Q: What is the target?

A: It is a GatB/YqeY domain-containing protein from Actinomycetota, possibly a single domain of the full protein.

Q: The target sequence is: MDLKNKLQLDMKNALKAASKSDEEKLKLSTLRLLMAEIKNVEIAEKKELSNEEIIEVISRQVKKQKEAIESYNKAERKELAQKEQKEMHILQTYMPAQLTEQEVREVVVSVLKDMGAMGPQDMGKVIKGVMACLKGRADGKMVNELVRELIEKGS

The starting minibinder, 65 residues long, is: NPLGLGDYQIDLLRQIAREFAQDLRHFARRFEETSDGDKAYQAVEMMIETLEEAAQLLELFFEDN

A model of the two together, with the target as the first chain:
Amino acid sequence: MDLKNKLQLDMKNALKAASKSDEEKLKLSTLRLLMAEIKNVEIAEKKELSNEEIIEVISRQVKKQKEAIESYNKAERKELAQKEQKEMHILQTYMPAQLTEQEVREVVVSVLKDMGAMGPQDMGKVIKGVMACLKGRADGKMVNELVRELIEKGS
Amino acid sequence: NPLGLGDYQIDLLRQIAREFAQDLRHFARRFEETSDGDKAYQAVEMMIETLEEAAQLLELFFEDN
């Protein structure tokens, strides 16, 4: 269950397979960059990252990749977009199974019901409670939007 | 070739060398451009980590190939 050890093991296995597979070469390169970024954050913060903190690093990288893919598609750079998407998919395999918008909505409704919080001034508290329930299984932007929507409806 | 490597193995070795050289240049540039002592220290530590990673990956590469 130690995510850092799983990443290190998968990187070692990708190296062994990379002489036979372009997909494994891409996996090796992708995991190397992720491990370097994890280490960069650990040095900056002077601590080892927990699994949840590593998932946040991965999530930030995936967000950047989604933005890059959109930009490449607008510029009609299909090969770059496809490469970035393959890299993004590799990283996504290390994130917990992501909830759908409807599943996240159901969690937001449940948290609002439990807290009794109804107004915009409570949004931060509600978001914190929802994120604790989701345990990294949903995008923070989507959670923010759903919380705002459901608070406005319930007000 | 003196190491007995196939074409895919040579291409992988080139990729590894190229990527580590890029990483080292990146962190060396960050060290040169910063006036912040903490950022300078971080850049040096990342250069050290890059060299250590390179040694480990090359050892694994030649053990398996």

Where do they meet?

A: The site is mostly helical and runs from target Gln8 to Ala44. It mixes basic residues, such as Lys12, Lys25, Arg32 and Lys39, with nonpolar ones, such as Leu15 and Ile43. Two binder helices lie against it. All structures and outcomes here are a model's predictions, plausible but unverified by measurement.

Q: What does Phe20Asp do in the binder's first helix?

A: It is predicted to be damaging. Phe20 rests against target Arg32, and with aspartate the binder has no reliable placement. An acid could in principle pair with arginine, but that apparently does not replace the ring's contribution here.

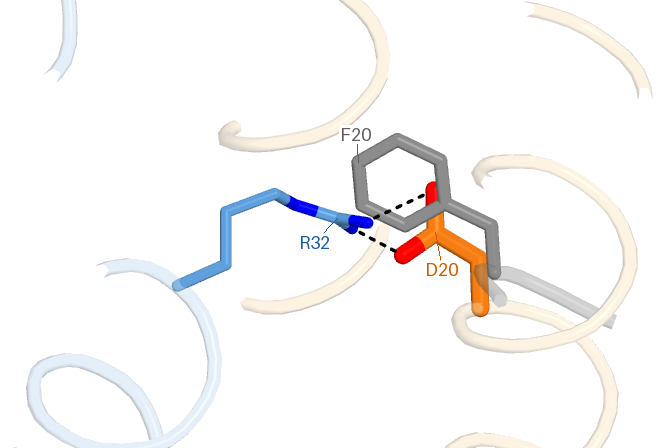
Phe20Asp is shown beside target Arg32, with the old side chain gray, the new one orange and target residues blue. In every panel, a dashed line is a polar contact in that particular model; only those that persist from model to model count as bonds in the text.

Q: And Asn65Tyr, at the binder's tail?

A: The change is predicted to be tolerated, with no real gain, so it is not kept. Neither side chain holds a lasting contact with the target.

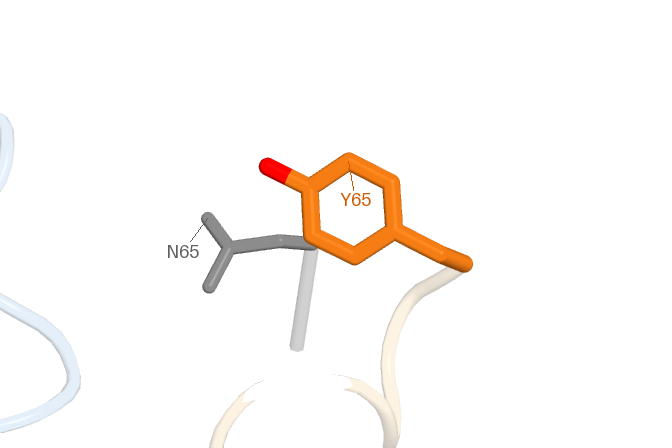
Asn65Tyr is shown with the old binder laid onto the new pose and no target residue close enough to draw.

Q: How about Met46Phe, in the second helix?

A: This mutant is a poorer predicted binder. Met46 lies among target Ala36, Lys39, Asn40 and Ile43, while the mutant's position is uncertain. A rigid ring may fit this surface less well than flexible methionine.

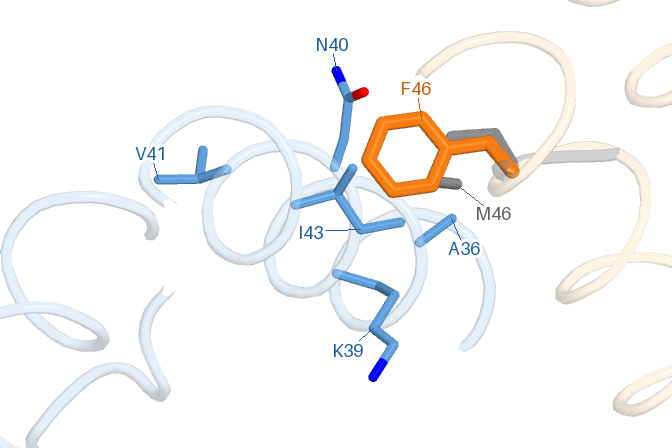
Met46Phe is laid onto the earlier design's pose, beside target Ala36, Lys39, Asn40, Val41 and Ile43.

Q: What happens with Asp11Asn/Gln42Asn/Glu45Pro?

A: Together they are predicted to destabilize the complex. In the starting binder, Asp11 forms a salt bridge with target Lys25, Gln42 hydrogen-bonds to target Asn40, and both Gln42 and Glu45 lean on target Ile43. No clear arrangement emerges for the mutant. Lost charge, shorter reach or a proline disturbing the second helix could each contribute.

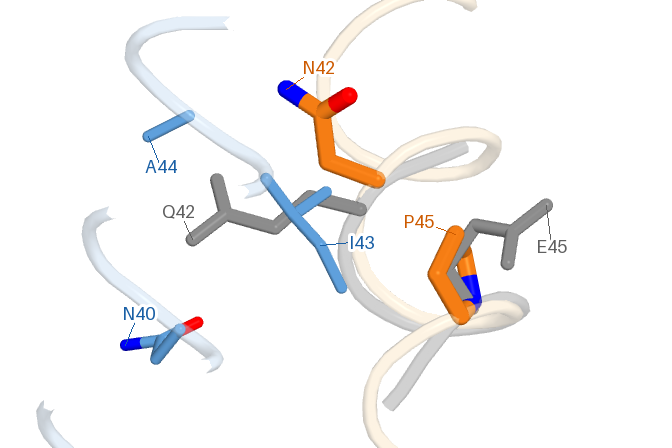
Gln42Asn/Glu45Pro is laid onto the earlier design's pose, near target Asn40, Ile43 and Ala44.

Q: And Gln9Glu/Gln15Glu/Thr50Val?

A: The combination is predicted to be damaging. Binder Gln9 only grazes target Ser19, binder Gln15 brushes target Lys25 and Ser29, and binder Thr50 has no regular partner on the target. The mutant cannot be placed with confidence, and these slight contacts do not explain why.

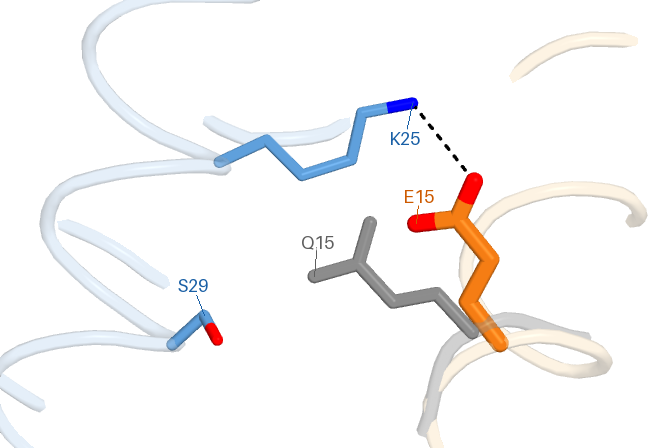
Gln15Glu is shown with target Lys25 and Ser29.

Q: What about Leu57Val?

A: It gives a poorer predicted binder. Leu57 reaches from the second helix to target Arg32, and with valine the docking becomes doubtful. Valine is shorter and less suited to helices, either of which may matter.

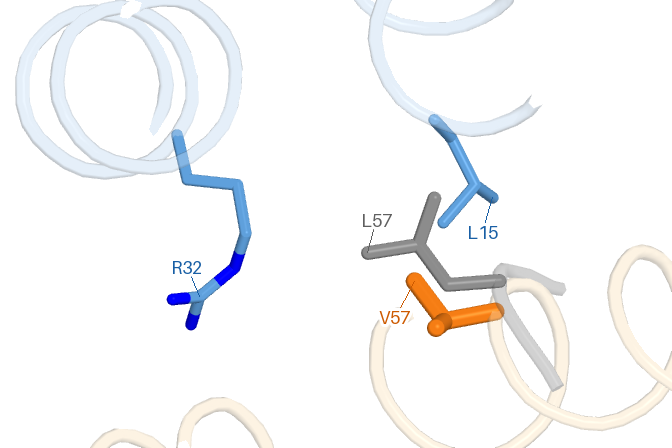
Leu57Val is shown with target Leu15 and Arg32.

Q: How does Glu19Asn fare?

A: It is predicted to destabilize the complex. Glu19, in the first helix, hydrogen-bonds to target Ser29 and forms a salt bridge with target Arg32. The mutant has no well-defined pose, plausibly because asparagine lacks both the charge and the length to span those partners.

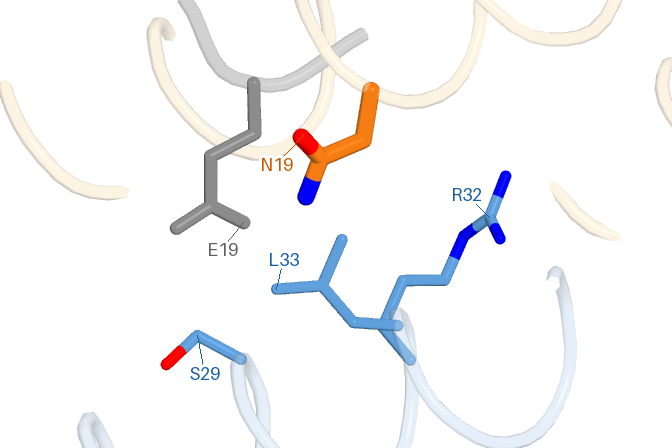
Glu19Asn is shown with target Ser29, Arg32 and Leu33.

Q: What does Phe20Arg do?

A: This change is predicted to be damaging, so the starting design remains the current lead. The ring's contact with target Arg32 gives way to an unresolved interface. Repulsion between arginines is possible, but aspartate also fares poorly, suggesting that neither charge suits this position.

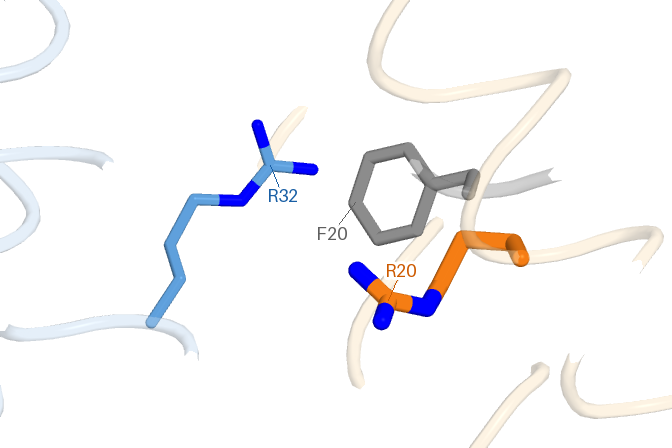
Phe20Arg is shown beside target Arg32.

Q: And Leu60Trp, toward the end of the second helix?

A: It is predicted to be advantageous, and the mutant becomes the current lead. Leucine contacts target Lys12 and Leu15. Tryptophan keeps these, reaches target Met11 and adds a backbone hydrogen bond with target Lys16. Its broad ring probably covers this patch of nonpolar side chains and lysine stems more fully. Elsewhere, binder Gln15 hydrogen-bonds to target Ser29, binder Phe61 meets target Leu15, and binder Glu63 pairs with target Lys12, although binder Met46 loses touch with target Ala36.

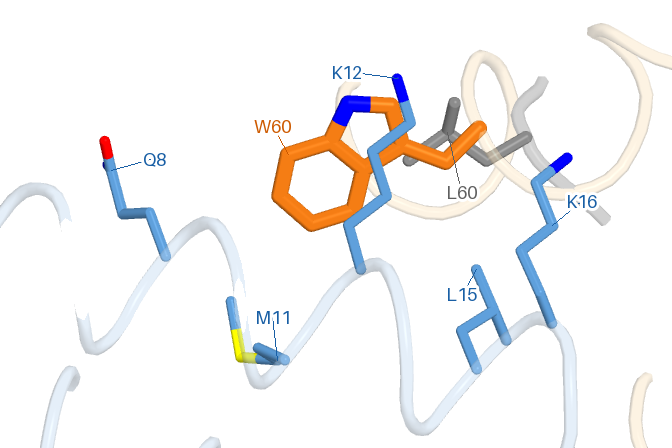
Leu60Trp is shown with target Gln8, Met11, Lys12, Leu15 and Lys16.

Q: What comes of Arg30Phe?

A: The predicted effect is neutral, and the current lead keeps arginine. Arg30, in the first helix, only skims target Asn40, and phenylalanine finds no consistent contact, so there seems little to gain or lose.

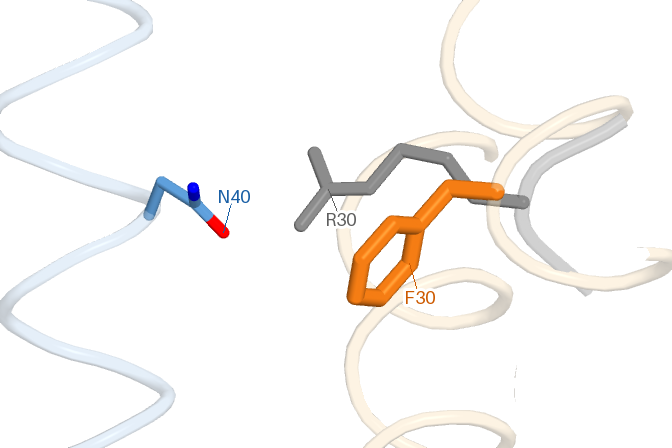
Arg30Phe is shown near target Asn40.

Q: How about Ile16Tyr?

A: That mutant is a poorer predicted binder than the current lead. Ile16, in the first helix, lightly touches target Leu15 and Leu28, and tyrosine leaves the binder without a dependable pose. Light contact need not mean spare room, and the larger ring may crowd the interface.

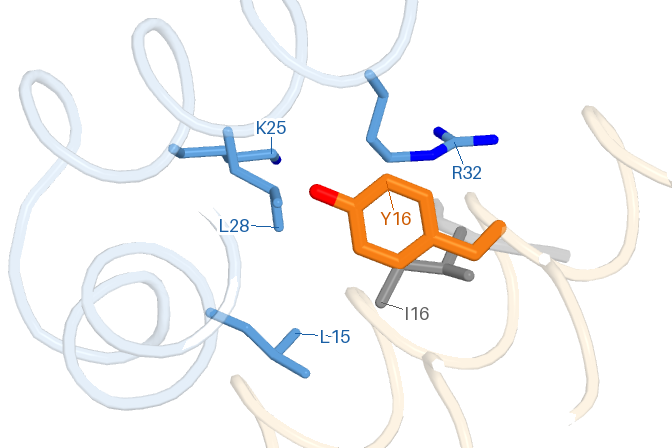
Ile16Tyr is shown with target Leu15, Lys25, Leu28 and Arg32.

Q: And Gln15Ile/Arg30Met/Met46Leu?

A: The set is predicted to be severely damaging. Isoleucine cannot make Gln15's hydrogen bond to target Ser29, and branched leucine may not reproduce Met46's fit against target Lys39, Asn40 and Ile43. Binder Arg30 has little contact to lose. No convincing complex emerges, and the blame cannot be assigned to one change.

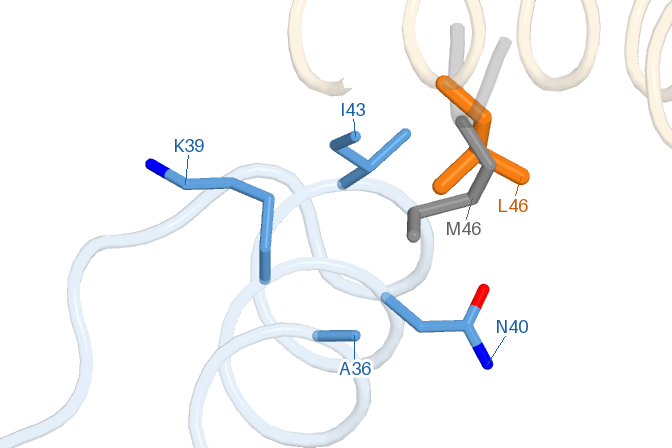
Met46Leu is shown with target Ala36, Lys39, Asn40 and Ile43.

Q: What does Phe27Trp do?

A: It is predicted to stabilize the complex and joins Leu60Trp in the current lead. Phe27, in the first helix, makes no sustained contact with the target, whereas tryptophan lies against target Asn40. The larger ring seems to close a gap. Binder Leu12 also picks up a contact with target Ser19.

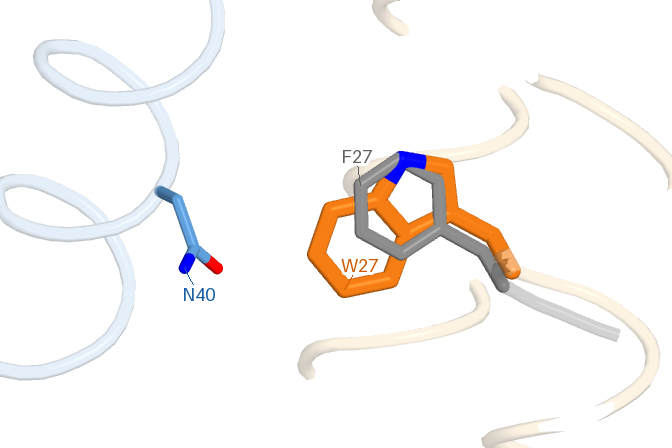
Phe27Trp is shown beside target Asn40.

Q: What about Asp11Ala?

A: It is predicted to be tolerated but is not carried forward. In the current lead, Asp11 already lacks its original salt bridge to target Lys25, and alanine has no partner there either. Binder Leu12 loses its contact with the same lysine at no evident cost.

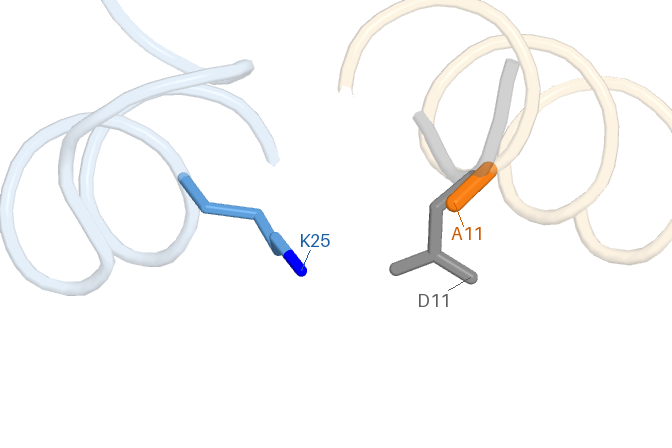
Asp11Ala is shown near target Lys25.

Q: And Glu53Gln, in the second helix?

A: This mutant is a better predicted binder and becomes the current lead. Glutamate forms a salt bridge with target Arg32. Glutamine instead lies against that arginine and hydrogen-bonds to both its side chain and its backbone. An amide can donate as well as accept hydrogen bonds, which may be worth more than charge when binder Glu19 already supplies an acid nearby.

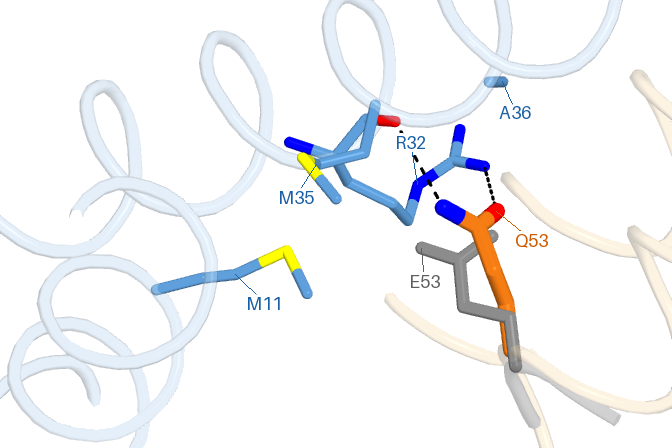
Glu53Gln is shown with target Met11, Arg32, Met35 and Ala36.

Q: How does Tyr8Ser/Leu57Ile/Trp60Pro fare?

A: It is a far poorer predicted binder. Ser8 keeps tyrosine's contact with target Ser19 and adds a hydrogen bond to its backbone, while Ile57 keeps target Leu15 and adds target Arg32. However, Trp60 covers target Gln8, Met11, Lys12 and Leu15, and proline scarcely reaches the last of these. Binder Glu63 also loses its salt bridge to target Lys12. Removing the ring and straining the helix is a likely cause, though the proline's effect is not isolated.

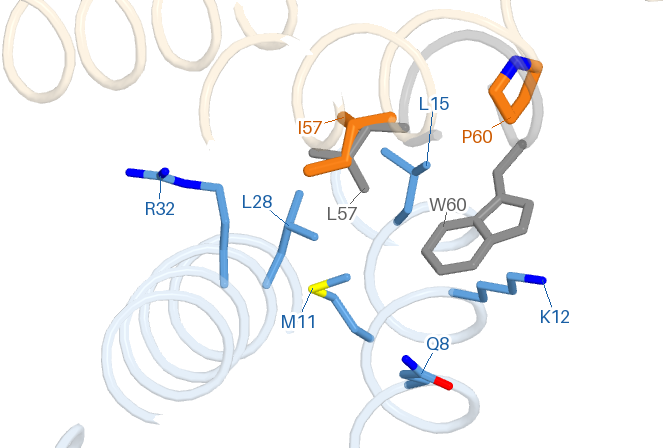
Leu57Ile/Trp60Pro is shown with target Gln8, Met11, Lys12, Leu15, Leu28 and Arg32.

Q: What happens with Tyr8Gly/Phe20Thr/Glu49Ala?

A: The combination is predicted to be advantageous and is carried forward. Gly8 gives up most of tyrosine's contact with target Ser19, Thr20 replaces ring packing with a hydrogen bond to target Arg32, and Ala49 touches target Lys39 as glutamate does.

Contacts shift along the first helix too. Binder Leu12 trades target Ser19 and Lys25 for Leu15, binder Gln15 regains its hydrogen bond to target Ser29, and binder Ile16 gains a backbone hydrogen bond with target Arg32, which loses its salt bridge to binder Asp23. Small, uncharged threonine may let the arginine settle against the helix, but no single change can take the credit.

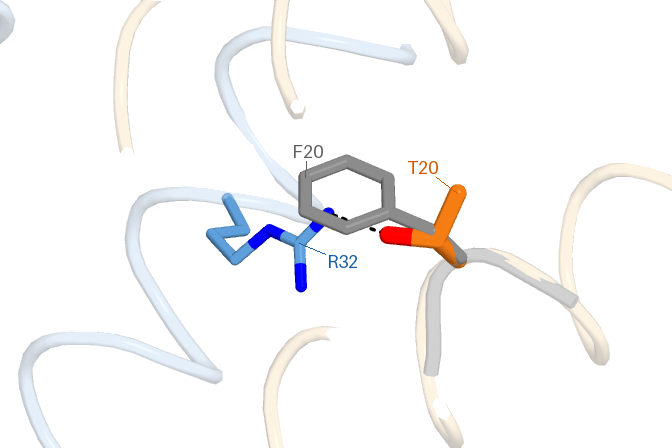
Phe20Thr is shown beside target Arg32.

Q: Which design is best overall?

A: The one carrying Tyr8Gly/Phe20Thr/Phe27Trp/Glu49Ala/Glu53Gln/Leu60Trp, a far better predicted binder than the start. Its sequence is: NPLGLGDGQIDLLRQIARETAQDLRHWARRFEETSDGDKAYQAVEMMIATLEQAAQLLEWFFEDN

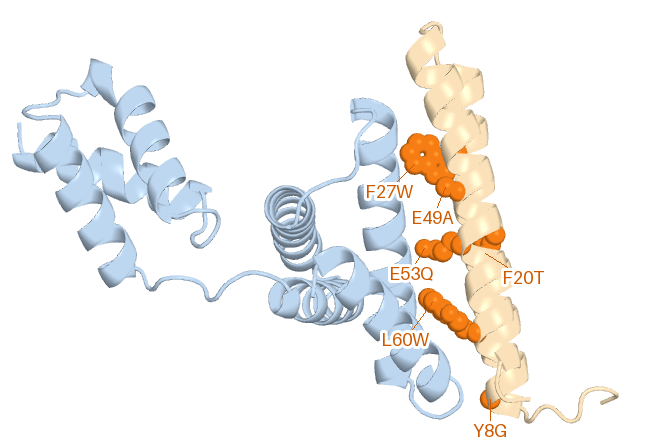
The whole final complex is shown with the target pale blue, the binder pale orange and side chains that differ from the start as orange spheres.

Q: What does this target want from a binder?

A: The predictions favor surrounding target Arg32 with an acid at binder position 19, a neutral amide at 53 and leucine at 57. Position 20 appears best uncharged, with threonine in the preferred combination. On either side, they favor tryptophans: at binder position 60 over target Met11, Lys12 and Leu15, and at 27 against target Asn40. The best design also keeps hydrogen-bonding Gln42 and flexible Met46 against target Asn40 and Ile43, while its Glu63 and Asp64 pair with target Lys12 and Lys16.

In the binder, the predictions argue against either charge at 20, shorter side chains at 19 or 57, aromatic rings at 16 or 46 and, less certainly, proline in the second helix. Although the site is rich in basic residues, they favor close fit and well-placed hydrogen bonds over simply adding acids.